Scientist: The target is an EthD domain-containing protein from leotiomyceta: MGEPANLPYIRVQLCIKKKDEVSDKFFHDYWKGNHVKLALENKKFVDKVIRYNQFHTSPSLKAQAGEFKIPVPEYDGIAEVWVKDIETWKEIATDPDFIATIAPDEDNFIKAPIHIMLGYDNTVIGDAVKNKL

The starting minibinder is: SKEEVKRLKELQKTAHLIIRFSPVPSEENRLKASKLLVKVVRKQQKREAEGSDDEEELAELFEDMSIIFTLLLN

Co-folded model of the target and the binder:
Amino acid sequence: MGEPANLPYIRVQLCIKKKDEVSDKFFHDYWKGNHVKLALENKKFVDKVIRYNQFHTSPSLKAQAGEFKIPVPEYDGIAEVWVKDIETWKEIATDPDFIATIAPDEDNFIKAPIHIMLGYDNTVIGDAVKNKL
Amino acid sequence: SKEEVKRLKELQKTAHLIIRFSPVPSEENRLKASKLLVKVVRKQQKREAEGSDDEEELAELFEDMSIIFTLLLN
Repeated sequence: MGEPANLPYIRVQLCIKKKDEVSDKFFHDYWKGNHVKLALENKKFVDKVIRYNQFHTSPSLKAQAGEFKIPVPEYDGIAEVWVKDIETWKEIATDPDFIATIAPDEDNFIKAPIHIMLGYDNTVIGDAVKNKL
Repeated sequence: SKEEVKRLKELQKTAHLIIRFSPVPSEENRLKASKLLVKVVRKQQKREAEGSDDEEELAELFEDMSIIFTLLLN
């Protein structure tokens, strides 16, 4: 296979768009606040996630890209989780507590479907993510 | 039975992934399915916490899963 052996983790990116009916401010605030709180209350998530990061797109940065005619994808954010392997992500994402709490909370601010990317980091400049779990 | 509970949980996992990631369901049906799925998952969690093996209740959960998948395919 073309995949490296003995990887310390994988990176999962969930590319999301806000619901049409909510404001940009509500989307970003809700995601940083209420939704994060639910994730941090989930024991399996906290125990098995190596790193959780939220990438919030910026209308100001998009406008600056437009000044140089650089097209940007229309996501409002990317939720990023680093986990040991795909089976760990599946275990978190299909856990009954996750299905009953975290996932349905997405109905409050996210326009489904969510687009997913799965891959591996190759850190060239800066500090690499470390699996301390 | 243990085999039936395992099958129910697999159905719940499948429905969950379709709700989040599939482009096929309408927004209305996705929301309806999501709400019903939460109800089914929470009821099964309660049954497990109480040690329940009520077969009529389990059959009702399978019927609810059938409704969920009908919503997600249409």

Colleague: All structures and binding changes here are computational predictions, not experimental observations.

Scientist: Val41, in the binder's second helix, rests against target Pro96. What does V41M do?

Colleague: It is predicted to weaken binding. Met41 keeps Pro96 and reaches target Ile99, but binder Leu37 loses Ile99, binder His16 loses target Phe98, and binder Arg42 loses its hydrogen bond to target Ala100. The longer side chain may nudge its neighbours out of place, and Val41 stays.

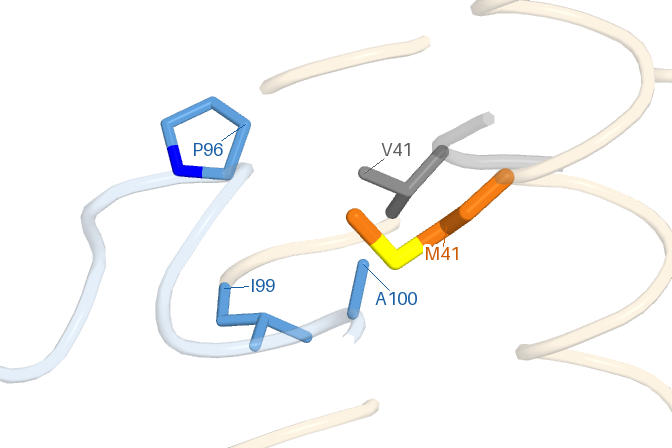
V41M beside target Pro96, Ile99 and Ala100, with the old side chain gray, the new one orange and target residues blue. Each close-up shows one of several predicted models, with close polar atoms joined by dashes; the description keeps to bonds found in a majority of the models.

Scientist: In the binder's first helix, Arg20 lies against target Phe98, forms a salt bridge with Glu106 and shares a backbone hydrogen bond with Ile114. What about R20E?

Colleague: Predicted affinity is about level, so Arg20 stays. Glu20 keeps the backbone bond but loses Phe98 and sits near the like-charged Glu106. Binder His16 also loses Phe98, and binder Ser34 its hydrogen bond to target Asp107. The backbone bond may be what matters here, though the contacts don't fully explain such tolerance.

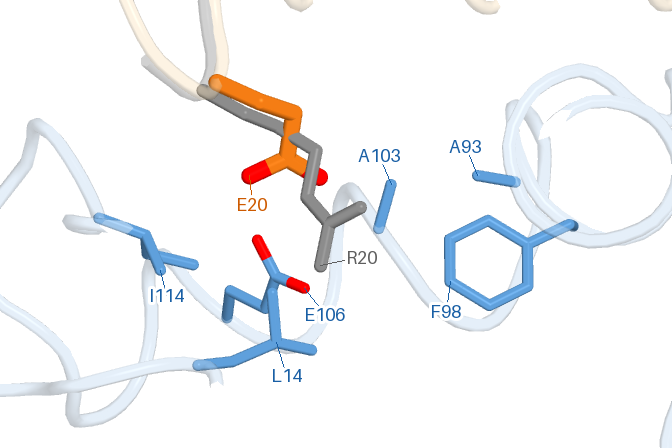
R20E among target residues including Phe98, Glu106 and Ile114.

Scientist: Arg42, in the binder's second helix, hydrogen-bonds to the backbone of target Ala100. How does R42K fare?

Colleague: It brings a predicted gain, making this the best design so far. Lys42 leans on Ala100 without the hydrogen bond, and binder Arg30 picks up target Pro113. Perhaps lysine's slimmer tip fits more easily against the target helix.

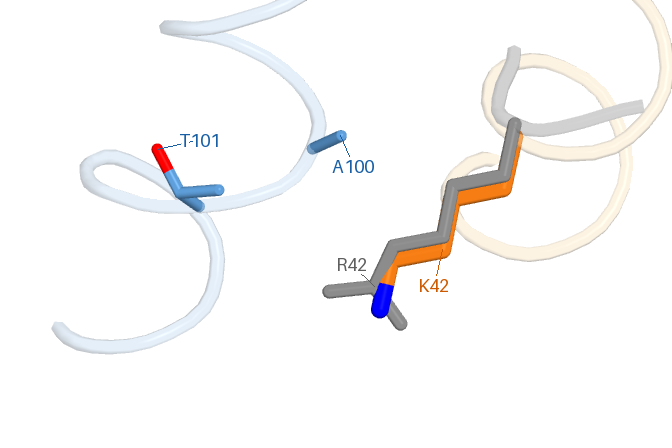
R42K next to target Ala100 and Thr101.

Scientist: Further along that helix, binder Gln45 touches target Pro96 and hydrogen-bonds to Asp97. What happens when Q45I is added?

Colleague: Predicted binding hardly changes, and Gln45 is retained. Ile45 still touches Pro96 but cannot make the hydrogen bond. Binder Val41 gains target Ile99, binder Arg30 loses target Pro113, and binder Glu27 sits near the like-charged target Glu21. These shifts may cancel out.

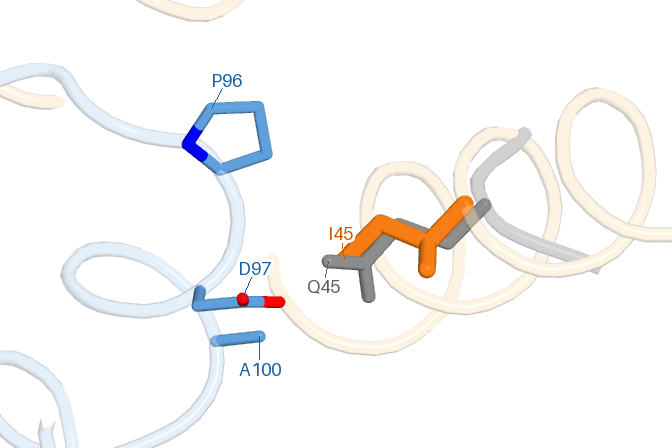
Q45I with target Pro96, Asp97 and Ala100.

Scientist: Ser22, in a binder loop, only grazes target Pro113. What comes of S22V?

Colleague: Predicted affinity rises, so S22V joins R42K. Valine makes just as little contact with Pro113, but its surroundings change. Binder Pro23 replaces Arg30 against that proline, Arg30 forms a salt bridge with target Asp107, and binder Val38 meets target Ala100, while binder Leu17 leaves target Thr94. Branched valine restricts the backbone more than serine does, so it may act by shaping the loop.

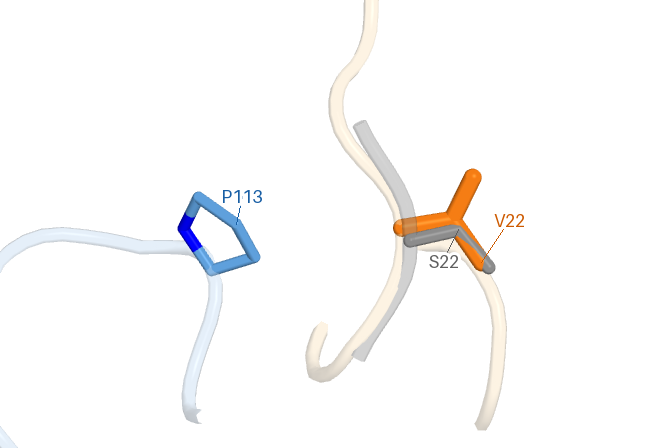
S22V near target Pro113.

Scientist: Besides pairing with target Asp107, Arg30 in the binder's second helix touches target Ala112 and lies near the target's positive Lys19. What does R30V do?

Colleague: It causes a large predicted loss and is dropped. The binder can no longer be placed reliably on the target, so new contacts are unknown. Valine is short and uncharged, which suggests that arginine's reach, its charge or both are needed.

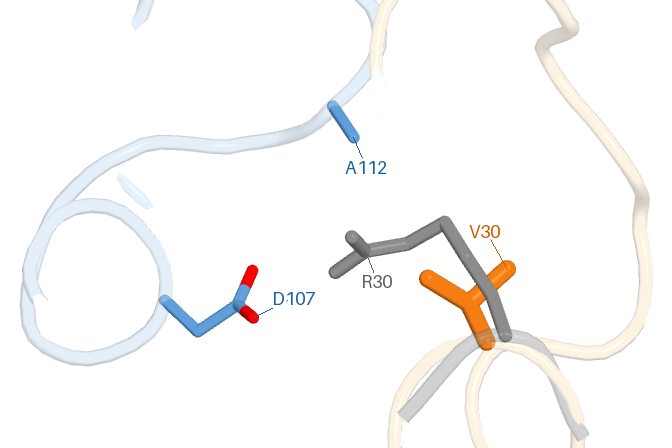
R30V laid onto the earlier design's pose, beside target Asp107 and Ala112.

Scientist: His16, in the binder's first helix, hydrogen-bonds to the backbone of target Ala93 and nestles against Phe98 and Ile99. And H16Y?

Colleague: That design is predicted to bind worse, so His16 remains. Tyrosine keeps Phe98 and Ile99 and adds target Ala103, but the hydrogen bond disappears. Histidine's ring nitrogen probably sits where tyrosine's more distant hydroxyl cannot, and the extra contact seems not to compensate.

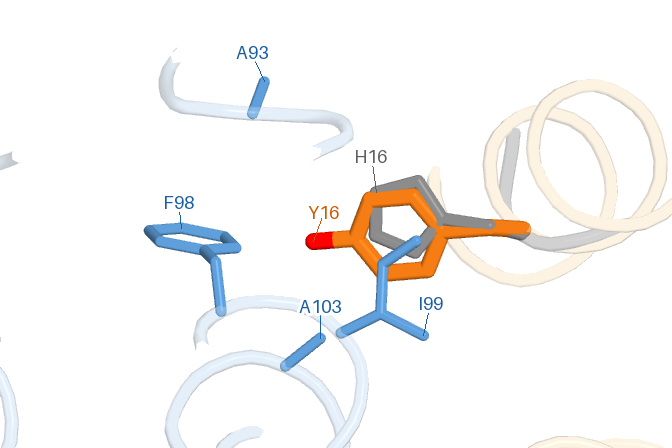
H16Y among target Ala93, Phe98, Ile99 and Ala103.

Scientist: Glu4, early in the binder's first helix, has no consistent contact with the target. What about E4D?

Colleague: Predicted binding is essentially unchanged, and the edit is not kept. Aspartate finds no lasting partner either. It preserves the charge away from the interface, which likely explains the result.

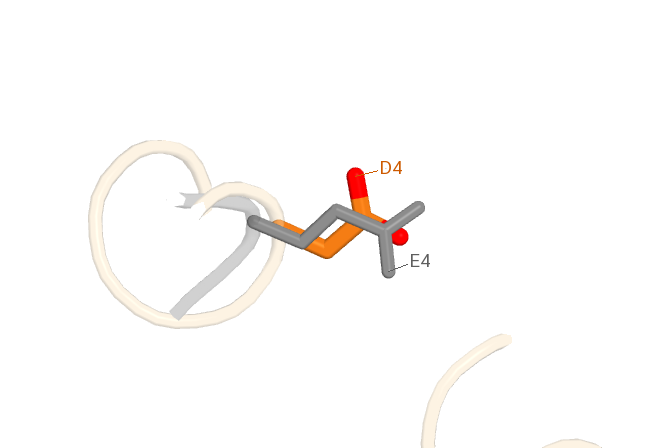
E4D, with no target residue close enough to be drawn.

Scientist: Binder Gln45 still touches target Pro96 and hydrogen-bonds to Asp97. How does Q45L compare with the best design so far?

Colleague: There is no clear predicted gain or loss, so Gln45 stays. Like isoleucine, leucine holds on to Pro96 and gives up the hydrogen bond. That bond may be worth little, as is common where water can supply the same interaction.

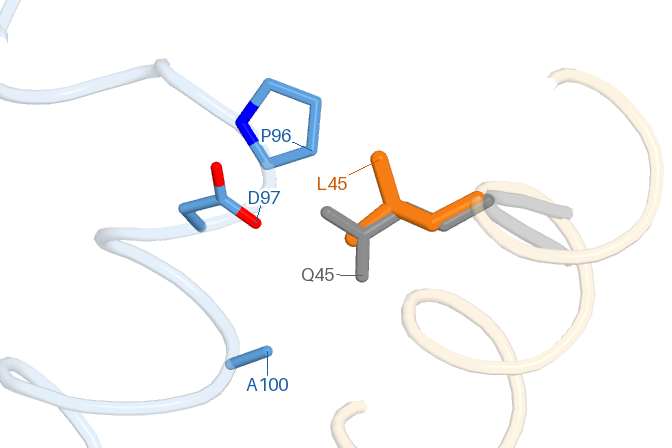
Q45L beside target Pro96, Asp97 and Ala100.

Scientist: R30Y puts an aromatic ring where binder Arg30 meets target Asp107 and Ala112. What follows?

Colleague: Predicted affinity falls sharply, and Arg30 is kept. No dependable arrangement of the complex emerges. Tyrosine offers bulk and a hydrogen-bonding group but no positive charge, so size alone seems unable to replace arginine.

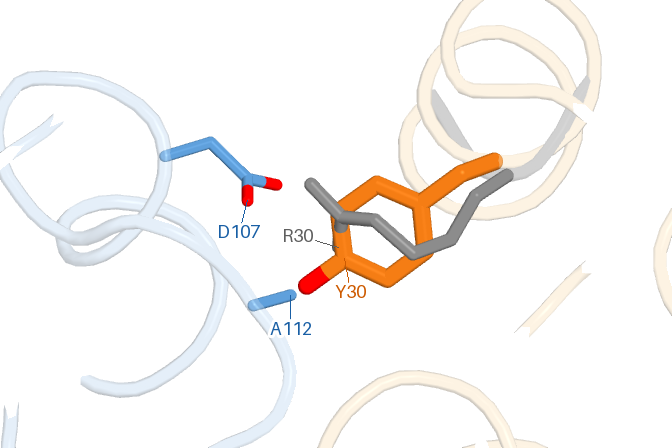
R30Y overlaid on the earlier design's pose, with target Asp107 and Ala112.

Scientist: One turn along the binder's second helix, Ser34 hydrogen-bonds to target Asp107. What does S34K do?

Colleague: It is predicted to impair binding and is set aside. Lys34 lies against Asp107 and forms a salt bridge, but binder Arg30 and Leu31 lose their interactions with that aspartate. Arg30 takes over target Pro113 from binder Pro23, and binder Leu17 regains target Thr94. Lysine may be competing for a partner that was already engaged.

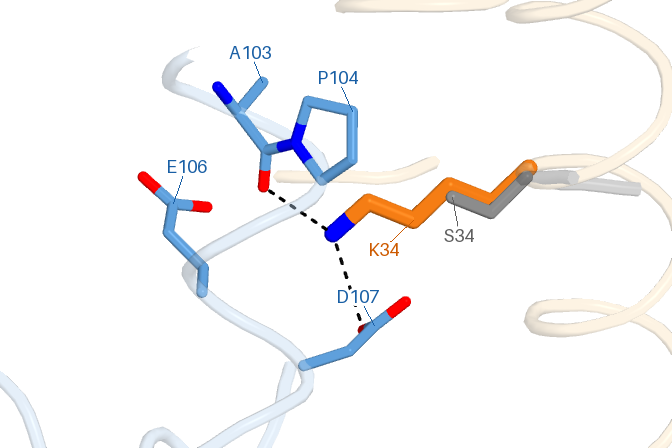
S34K with target Ala103, Pro104, Glu106 and Asp107.

Scientist: Lys13, in the binder's first helix, sits against target Thr94. What is the effect of K13E?

Colleague: Predicted affinity holds steady, and Lys13 stays. Glu13 touches Thr94 too, so this contact probably depends on the side chain's carbon stem more than on its charge.

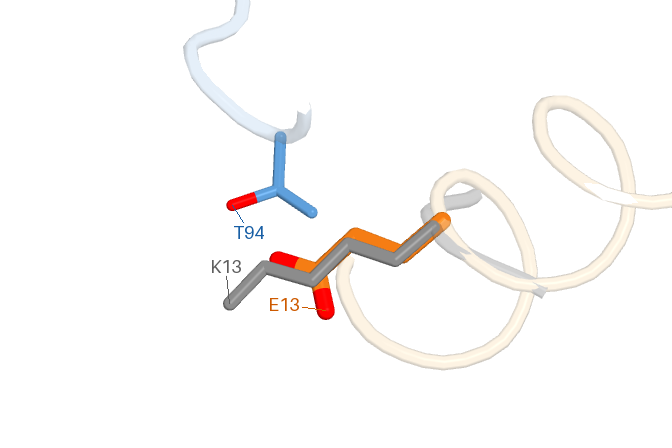
K13E next to target Thr94.

Scientist: And R30L, which swaps the binder's arginine at target Asp107 and Ala112 for a medium-sized hydrophobic residue?

Colleague: It is predicted to weaken binding greatly and is not carried forward. The binder's position again becomes uncertain. Valine, tyrosine and leucine differ in shape, yet none can form the salt bridge to Asp107, making its loss the likeliest shared cause.

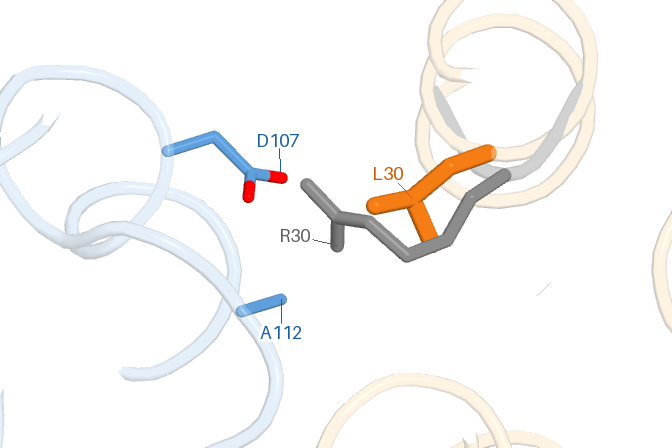
R30L placed on the earlier design's pose, near target Asp107 and Ala112.

Scientist: Binder Ser34 still has its hydrogen bond to target Asp107. How does S34R fare?

Colleague: It is predicted to strengthen binding and joins R42K/S22V in the best design so far. Arg34 forms salt bridges with target Glu106 and Asp107, lies along Ala103 and Pro104, and hydrogen-bonds to the Ala103 backbone. Binder His16 gains target Thr94, and binder Arg30 keeps its salt bridge. Since lysine carries the same charge, the difference probably lies in arginine's broad, flat tip, which can engage several partners at once.

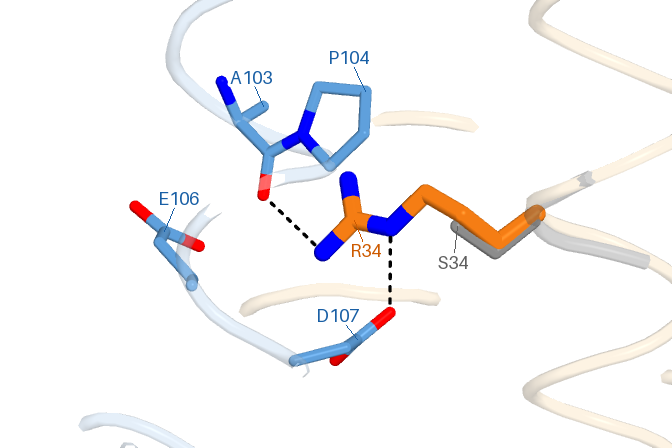
S34R with target Ala103, Pro104, Glu106 and Asp107.

Scientist: Phe21, in the binder's first helix, sits against the target's hydrophobic Leu14, Trp89 and Ile114. What about F21M?

Colleague: The design is predicted to bind about as well, so Phe21 stays. Methionine only brushes target Leu14, Pro113, Ile114 and Ile116. Those faint contacts don't explain the level result, though a flexible nonpolar chain may still cover the patch adequately.

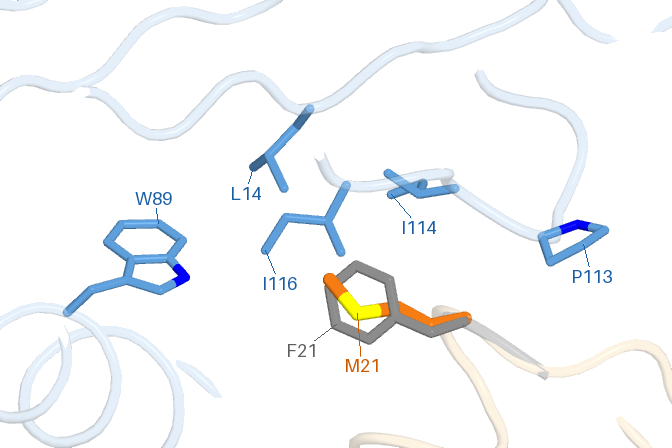
F21M among target Leu14, Trp89, Pro113, Ile114 and Ile116.

Scientist: And F21W, at that same contact with target Leu14, Trp89 and Ile114?

Colleague: The predicted loss is large, and the edit is dropped. Tryptophan keeps Ile114 but leaves Leu14 and Trp89 for target His115 and Ile116, while binder His16 loses target Thr94. The rigid double ring may be too big for a space that accepts phenylalanine or methionine.

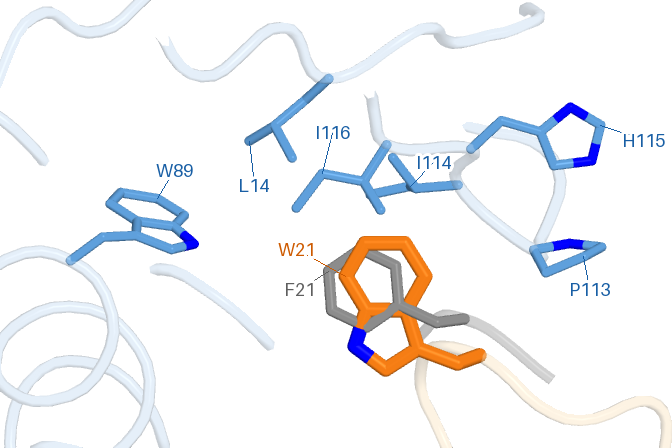
F21W among target residues including Leu14, Trp89, Ile114, His115 and Ile116.

Scientist: Which design is best overall?

Colleague: The one carrying S22V/S34R/R42K, which is predicted to bind far better than the start, with a confidently modelled interface: SKEEVKRLKELQKTAHLIIRFVPVPSEENRLKARKLLVKVVKKQQKREAEGSDDEEELAELFEDMSIIFTLLLN

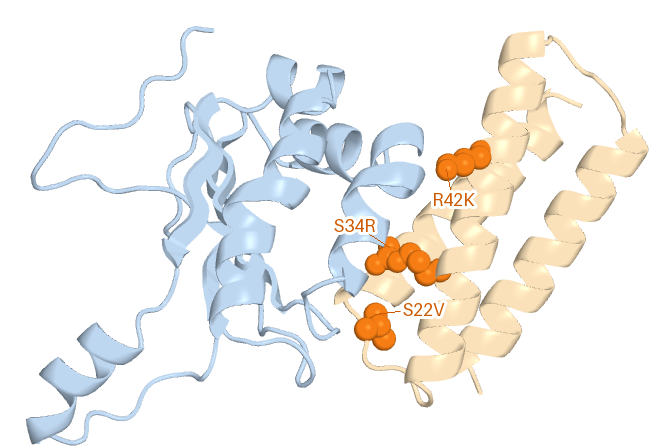
The whole final complex, with the target pale blue, the binder pale orange and the S22V/S34R/R42K side chains as orange spheres.

Scientist: So what does this target want from a binder?

Colleague: The predictions favor arginines at binder positions 30 and 34, the first paired with target Asp107 and the second spanning Glu106 and Asp107. They also favor histidine at 16, bonded to the backbone of target Ala93, and a moderately sized hydrophobic side chain at 21, facing target Leu14, Trp89 and Ile114. Around these, binder Val22 seems to shape the loop, while Val41 and Lys42 suit target Pro96 and Ala100, respectively. Binder positions 4, 13, 20 and 45 tolerate the edits tried.

The predictions argue against uncharged replacements at binder position 30 and tryptophan at 21 most strongly, followed by tyrosine at 16, lysine at 34 and methionine at 41. They favor judging each new contact by what it costs the contacts around it.